The target is 6-carboxy-5,6,7,8-tetrahydropterin synthase from Leptospiraceae.

Target sequence: MFFREAGKFYIRIEERFESSHFLYKYFPDGSDEPIHGHSFKVEVYLSGKKNIGEDGISFDFLTSKKRLRALVAELDHILINEHSDFKKTNPTSENLARWFYSGLKESVHGAEGKVERIVIHEGPENLAFFEPAQG

Starting nanobody, numbered sequentially along the chain: QVKLQESGGGLVQPGESLTLSCAVSVRVQALAIAGWYRQAPGKQREMVASIDMFGKIDYLDSVKGRFTVSRDNTKNTVKLQMNSLKPEDTAIYYCNAKRKIKAVYYNYWGQGTQVTVSS

Predicted complex (target, then binder):
């Protein structure tokens, strides 16, 4: 009876957006990178606090998906450096991952879930990911 | 606040060319969309050409092949090259830009520049 198997369930949600950015002080001489655009993908890995093995109830992340879409809409079709949160912080994939975590965590916690990992893809070949620290 | 200032309008004869330029008070690369609209007397304002921040271009059908929109990132301008002008191109031409801030699109207009093609 396979529904008696113990384990932890993980769910992935994702969104895509198109944005431009540049990195401050990118070159060894201290000059900035030229402005350039990327197709980005953000993946969010979630777990629920409920055990679903016996009651059949999984983590409901519809609210978390809606929140993710709202965060993406803040970045889509902008120069990310002009967003207030990135005027003094390089919009690296690493910092974007932290930004998405910060924007999602309250919504996910309110749905009795946990953000396990955020992955930012910059174009087809490059990614960075963030896992929240254990308390 | 985005300020747009058009230049380059004037009176020309049919078949001649004009270049319109729009100076932009913010980085032109920060605009989600920029472009040109026109309004002839007694008509509604219509989109002529647009260019988005990734270079996707759209034209009014009647100007395709004659007009070219571009951005000049060095001079921080949006340009409209108008070739083979016809009397029906006579209108006030307005620079337009859209900027997205906190998921909201804000729409900005210049004062307009008159283009008159003699009949």
């Amino acid at each position: 009876m396979f529904f008696r198997e113990a384990g932890k369930f993980y769910i992935r949600i994702e969104e895509r957006f198109e944005s431009s950015h540049f990195l401050y002080k990118y070159f060894p001489d201290g000059s900035d990178e030229p402005i350039h655009g990327h197709s980005f993908k953000v993946e969010v890995y979630l777990s629920g606090k409920k055990n679903i093995g016996e009651d059949g109830i999984s983590f409901d992340f519809l609210t978390s998906k809606k929140r993710l879409r709202a965060l993406v809409a803040e970045l889509d079709h902008i120069l990310i450096n002009e967003h207030s949160d990135f005027k003094k912080t390089n919009p690296t994939s690493e910092n974007l991952a932290r930004w998405f975590y910060s924007g999602l965590k309250e919504s996910v916690h309110g749905a009795e879930g946990k953000v396990e990992r955020i992955v930012i893809h910059e174009g087809p070949e490059n990614l960075a990911f963030f896992e929240p620290a254990q308390g | 606040q985005v300020k747009l200032q058009e230049s380059g309008g004037g009176l020309v004869q049919p078949g001649e060319s004009l270049t319109l330029s729009c100076a932009v008070s913010v980085r032109v690369q920060a605009l989600a969309i920029a472009g040109w609209y026109r309004q002839a007397p007694g008509k509604q304002r219509e989109m002529v050409a647009s260019i988005d921040m990734f270079g996707k271009i759209d034209y009014l059908d009647s100007v395709k092949g004659r007009f070219t929109v571009s951005r000049d990132n060095t001079k921080n301008t949006v340009k409209l090259q108008m070739n083979s002008l016809k009397p029906e191109d006579t209108a006030i031409y307005y620079c337009n830009a859209k900027r997205k801030i906190k998921a909201v699109y804000y729409n900005y207009w210049g004062q307009g520049t008159q283009v008159t093609v003699s009949s």

All structures and outcomes here are computed predictions, and no binding has been measured.

## Tyrosine at 54

True or false: compared with the starting design, our current lead, Phe54Tyr changes predicted binding very little. False; it deteriorates sharply. The binder's Phe54, in CDR2, rests against the target's Glu18, Ser19 and His77. With tyrosine, no reliable binding arrangement emerges, suggesting that the added hydroxyl is hard to accommodate.

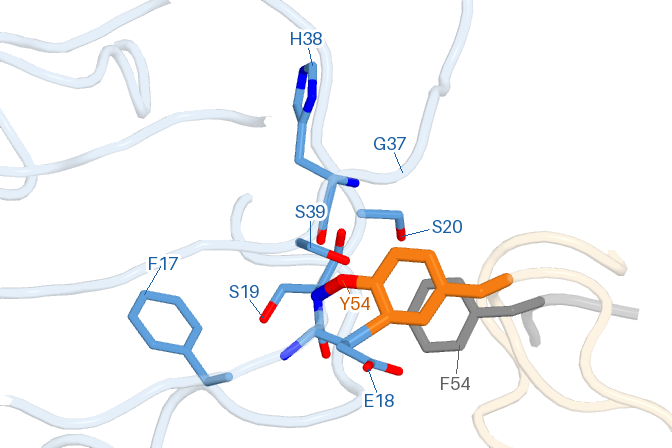
Phe54Tyr near the target's Glu18, Ser19 and Ser20, with the old side chain gray, the new one orange and target residues blue. These views use one predicted model apiece and draw its polar contacts as dashes; only those that persist from model to model count as bonds in the text.

## Aspartate at 30, leucine at 54

Is the Ala30Asp/Phe54Leu candidate predicted to bind less or more avidly than the current lead? Far less avidly. A charge replaces the CDR1 methyl group that meets the target's Leu79, while position 54 loses its ring. The complex becomes uncertain, and either change could be responsible.

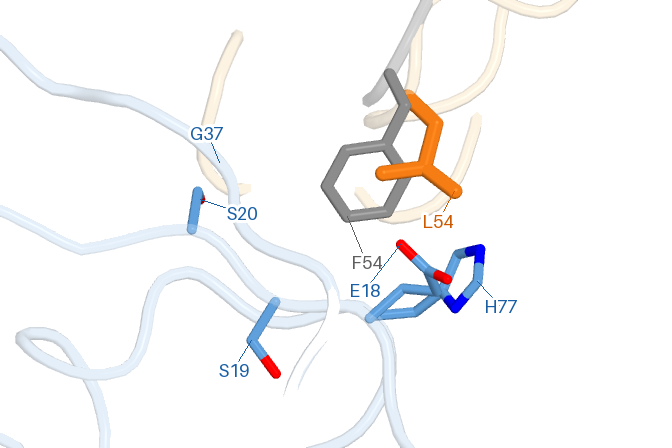
Phe54Leu, laid onto the earlier design's pose, near the target's Glu18, Ser19 and His77.

## Phenylalanine at 105

Can you tell whether Tyr105Phe damages the modelled interface? Yes, binding likely suffers. Tyr105, in CDR3, only grazes the target's His77, yet removing its hydroxyl leaves the binder's placement in doubt. So faint a contact does not explain the loss.

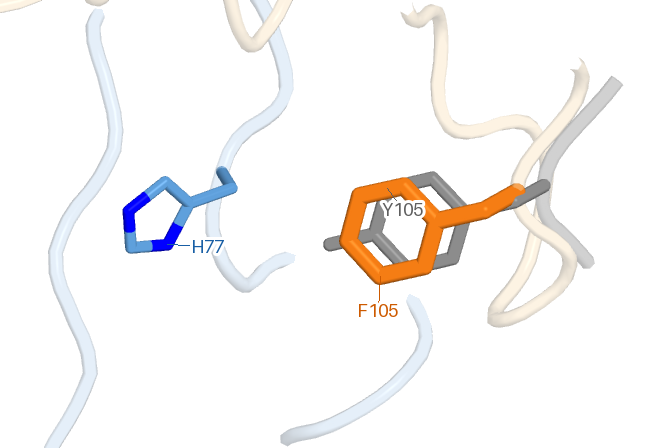
Tyr105Phe beside the target's His77.

## Threonine at 53

How does Met53Thr alter predicted recognition of the target? Recognition worsens greatly. Met53, in CDR2, lies against the target's His77 and Ile78, whereas the threonine candidate finds no convincing fit. A short, branched, polar side chain probably cannot cover that surface as flexible methionine does.

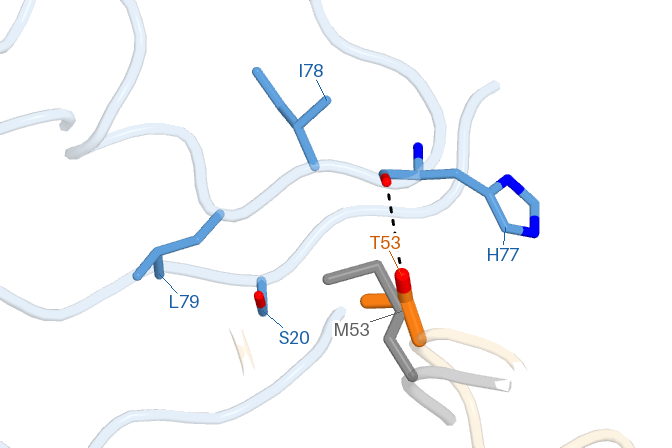
Met53Thr near the target's His77 and Ile78.

## Leucine at 32, histidine at 99

True or false: Ala32Leu/Arg99His changes predicted binding very little. False; it improves, and this candidate becomes the current lead. In CDR1, leucine presses against the target's His77, which alanine hardly reached. In CDR3, histidine hydrogen-bonds to the target's Glu82, replacing arginine's salt bridge. The binder's Lys102 also gains contact with the target's Glu74 and His83. Fuller packing may explain the gain, but neither change can be credited alone.

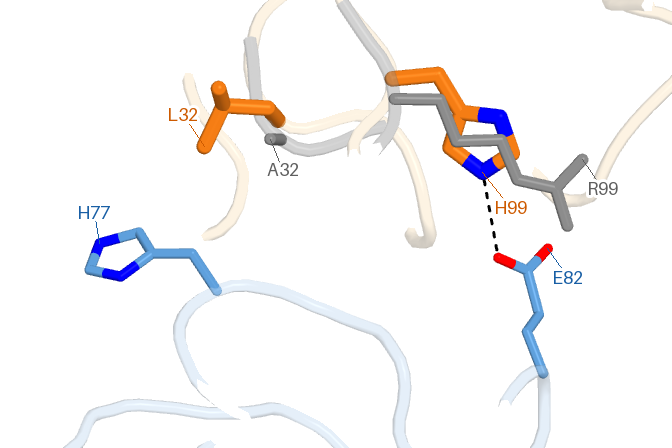
Ala32Leu/Arg99His with the target's His77 and Glu82.

## Methionine at 54

Would you expect the Phe54Met candidate to bind less or more avidly than the current lead? Much less avidly, by prediction. Phenylalanine's packing against the target's Glu18, Ser19 and His77 gives way to an uncertain complex. Methionine is also hydrophobic, so the rigid, flat ring may be what matters.

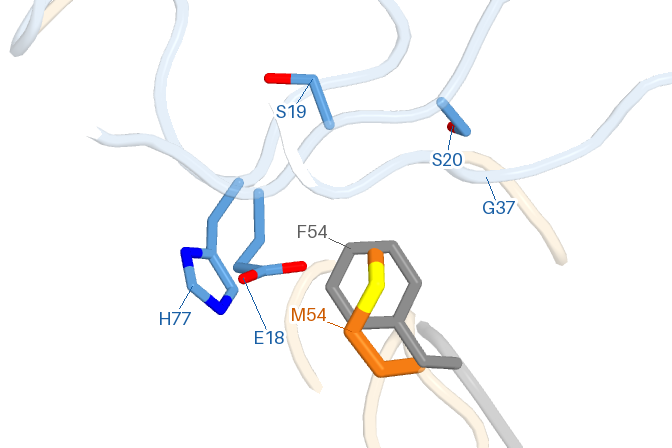
Phe54Met near the target's Glu18, Ser19 and His77.

## Leucine at 54

Does Phe54Leu, by itself, damage the modelled interface? Yes, binding likely suffers badly. With phenylalanine gone from the same patch, the binder again has no dependable placement. Taken with tyrosine and methionine, this suggests a site that prefers a plain aromatic ring. It also means the earlier paired loss cannot be pinned on Ala30Asp.

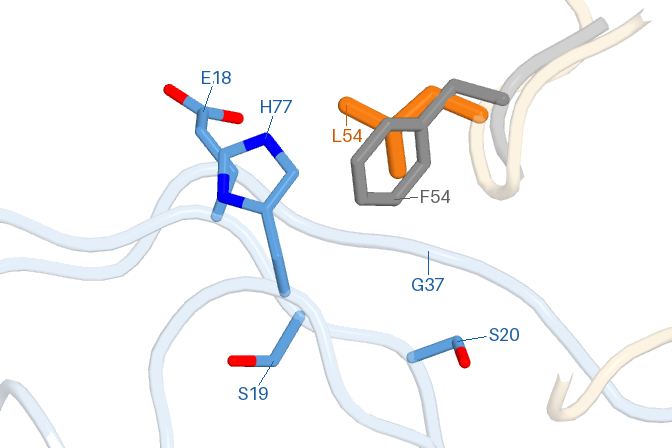
Phe54Leu near the target's Glu18, Ser19 and His77.

## Leucine at 102

What does Lys102Leu do to predicted recognition? Recognition becomes far worse. This CDR3 residue meets the target's Glu74 and His83 both before and after, so the contacts offer no explanation. Lysine's positive charge may suit the acidic surroundings, though no salt bridge is modelled for it.

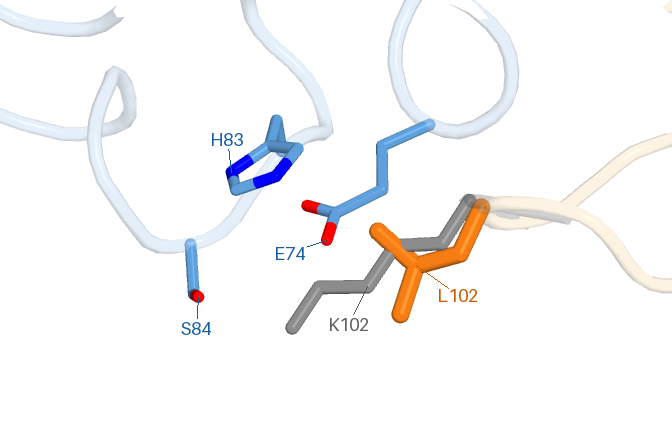
Lys102Leu near the target's Glu74, His83 and Ser84.

## Glutamine at 30

True or false: Ala30Gln makes little difference to predicted binding. False; it deteriorates markedly. Glutamine keeps alanine's contact with the target's Leu79 and adds a hydrogen bond to Glu82. That bond is no guarantee of benefit, perhaps because the larger side chain is awkward to fit here.

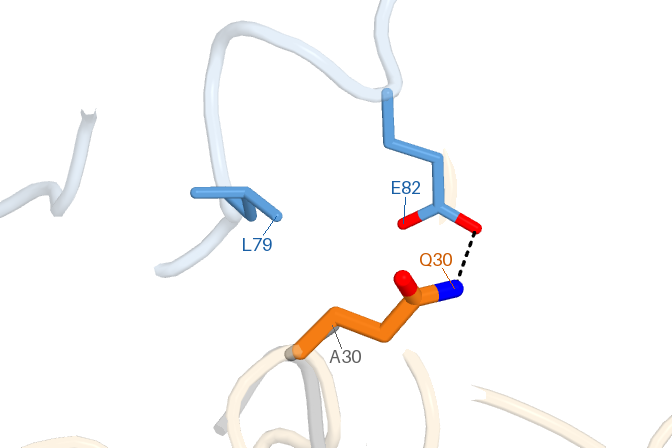
Ala30Gln beside the target's Leu79 and Glu82.

## Valine at 30

Is the Ala30Val candidate predicted to bind less or more avidly than the current lead? Far less avidly. Alanine sits against the target's Leu79, but valine yields no trustworthy complex. Since polar glutamine and nonpolar valine both fare poorly, limited room is a plausible cause.

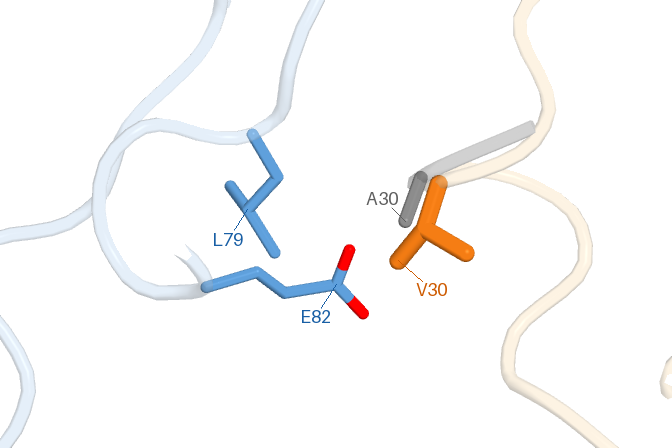
Ala30Val beside the target's Leu79 and Glu82.

## Leucine at 99

Would you say His99Leu damages the modelled interface? Yes, binding likely suffers severely. Leucine cannot make histidine's hydrogen bond to the target's Glu82 and holds no lasting contact with the target. The binder's Arg27 picks up a salt bridge to Glu82, apparently without compensating. Position 99 seems to need a polar partner for that carboxylate.

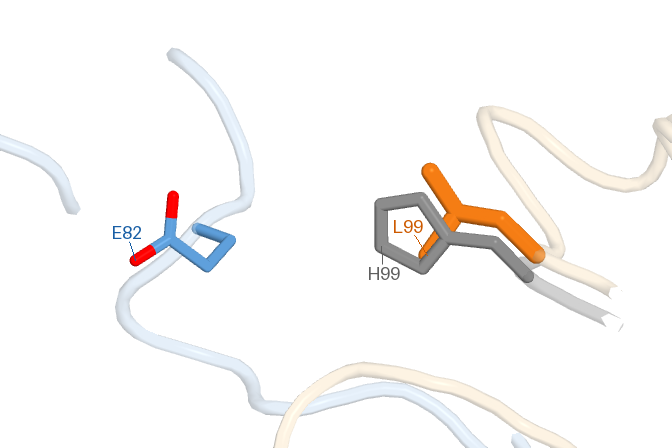
His99Leu beside the target's Glu82.

## Isoleucine at 103

How does Ala103Ile alter predicted recognition? Recognition improves, and the change joins the current lead. Alanine in this CDR3 position touches the target's Ala73, while isoleucine extends to Glu74 as well. The binder's Lys102 gives up its own Glu74 contact, but broader coverage of this helix by a nonpolar side chain probably outweighs that.

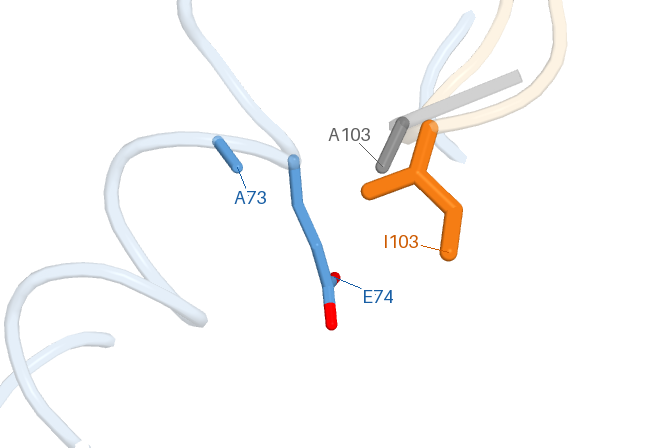
Ala103Ile near the target's Ala73 and Glu74.

## Tyrosine at 27

True or false: Arg27Tyr changes predicted binding very little. False; it improves, and this change is carried forward too. Arg27, in CDR1, forms a salt bridge with the target's Glu82 in the starting design, but in the current lead it lies against the target's Phe22 and Ile35. Tyrosine keeps both contacts and adds Leu79. An aromatic ring likely suits this hydrophobic patch better than a charged group.

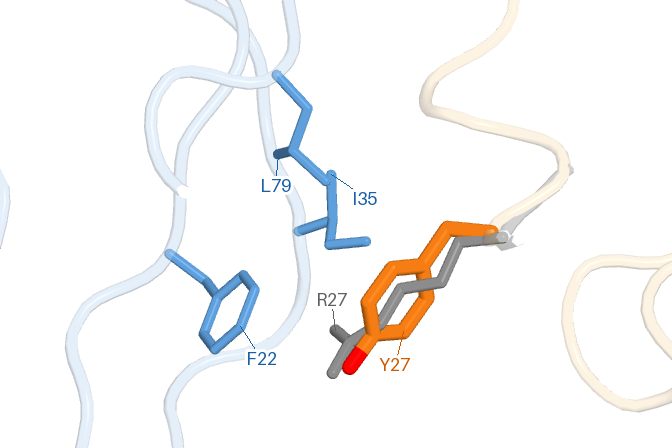
Arg27Tyr with the target's Phe22, Ile35 and Leu79.

## Alanine at 101

Should the Ile101Ala candidate bind less or more avidly than the current lead? Less avidly, the prediction says. Ile101, in CDR3, just brushes the target's Ile78 and Glu82, and alanine makes no persistent contact. Isoleucine may contribute light packing or help shape the loop.

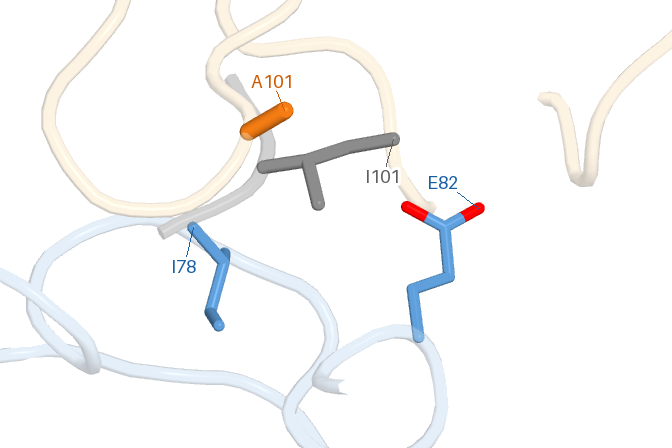
Ile101Ala near the target's Ile78 and Glu82.

## Glutamate at 58

Can you tell whether Asp58Glu damages the modelled interface? No, binding likely holds at about the same level, and the current lead stays. Neither side chain at this CDR2 position engages the target consistently, and the charge is preserved, which may be why it matters so little.

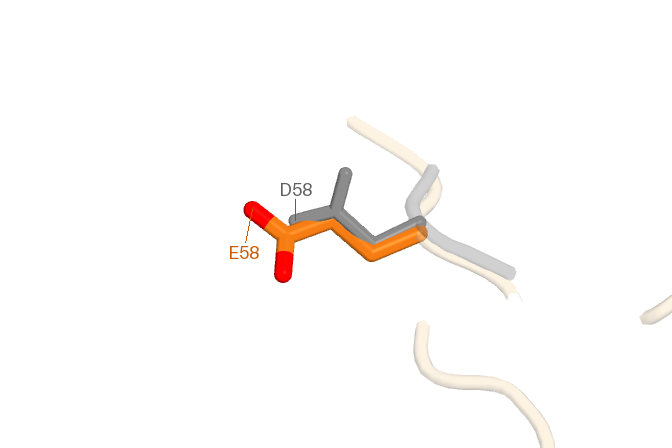
Asp58Glu, with no target residue close enough to be drawn.

## What the predictions favor

The best design carries Arg27Tyr/Ala32Leu/Arg99His/Ala103Ile. It has a confidently modelled interface and is predicted to bind far better than the starting nanobody.

Final sequence: QVKLQESGGGLVQPGESLTLSCAVSVYVQALLIAGWYRQAPGKQREMVASIDMFGKIDYLDSVKGRFTVSRDNTKNTVKLQMNSLKPEDTAIYYCNAKHKIKIVYYNYWGQGTQVTVSS

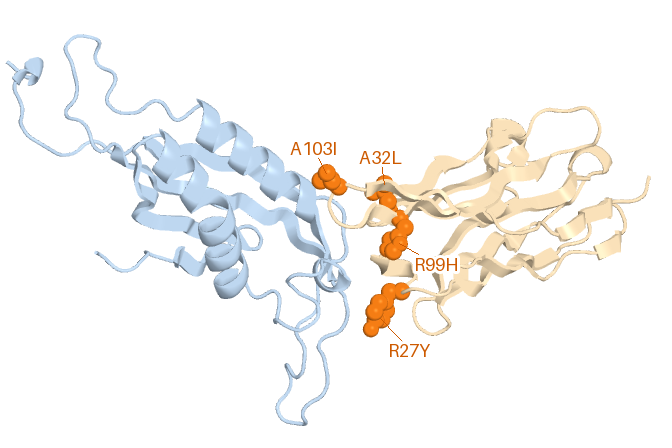
The final complex, with the target pale blue, the binder pale orange and side chains that differ from the start as orange spheres.

The predictions favor close packing around the target's His77, Ile78 and Leu79. The binder supplies a plain aromatic ring at 54, a long nonpolar side chain at 53 and a small one at 30. Leu32 joins them, though its benefit is seen only together with His99. Larger side chains are favored where they broaden nonpolar contact: tyrosine at 27 for the target's Phe22, Ile35 and Leu79, and isoleucine at 103 for its Ala73 and Glu74.

On the polar side, the predictions favor a hydrogen-bonding residue at 99 facing the target's Glu82, and lysine over leucine at 102. The binder's Lys100 hydrogen-bonds to the backbone of the target's Ala73 and Asp76, and its Gln29 meets the target's Ile35, but neither is varied here.

They argue against replacing the binder's Phe54, shortening Met53, enlarging Ala30 or putting leucine at 99 or 102. Trimming Ile101 or Tyr105 is also disfavored, however light their contacts look.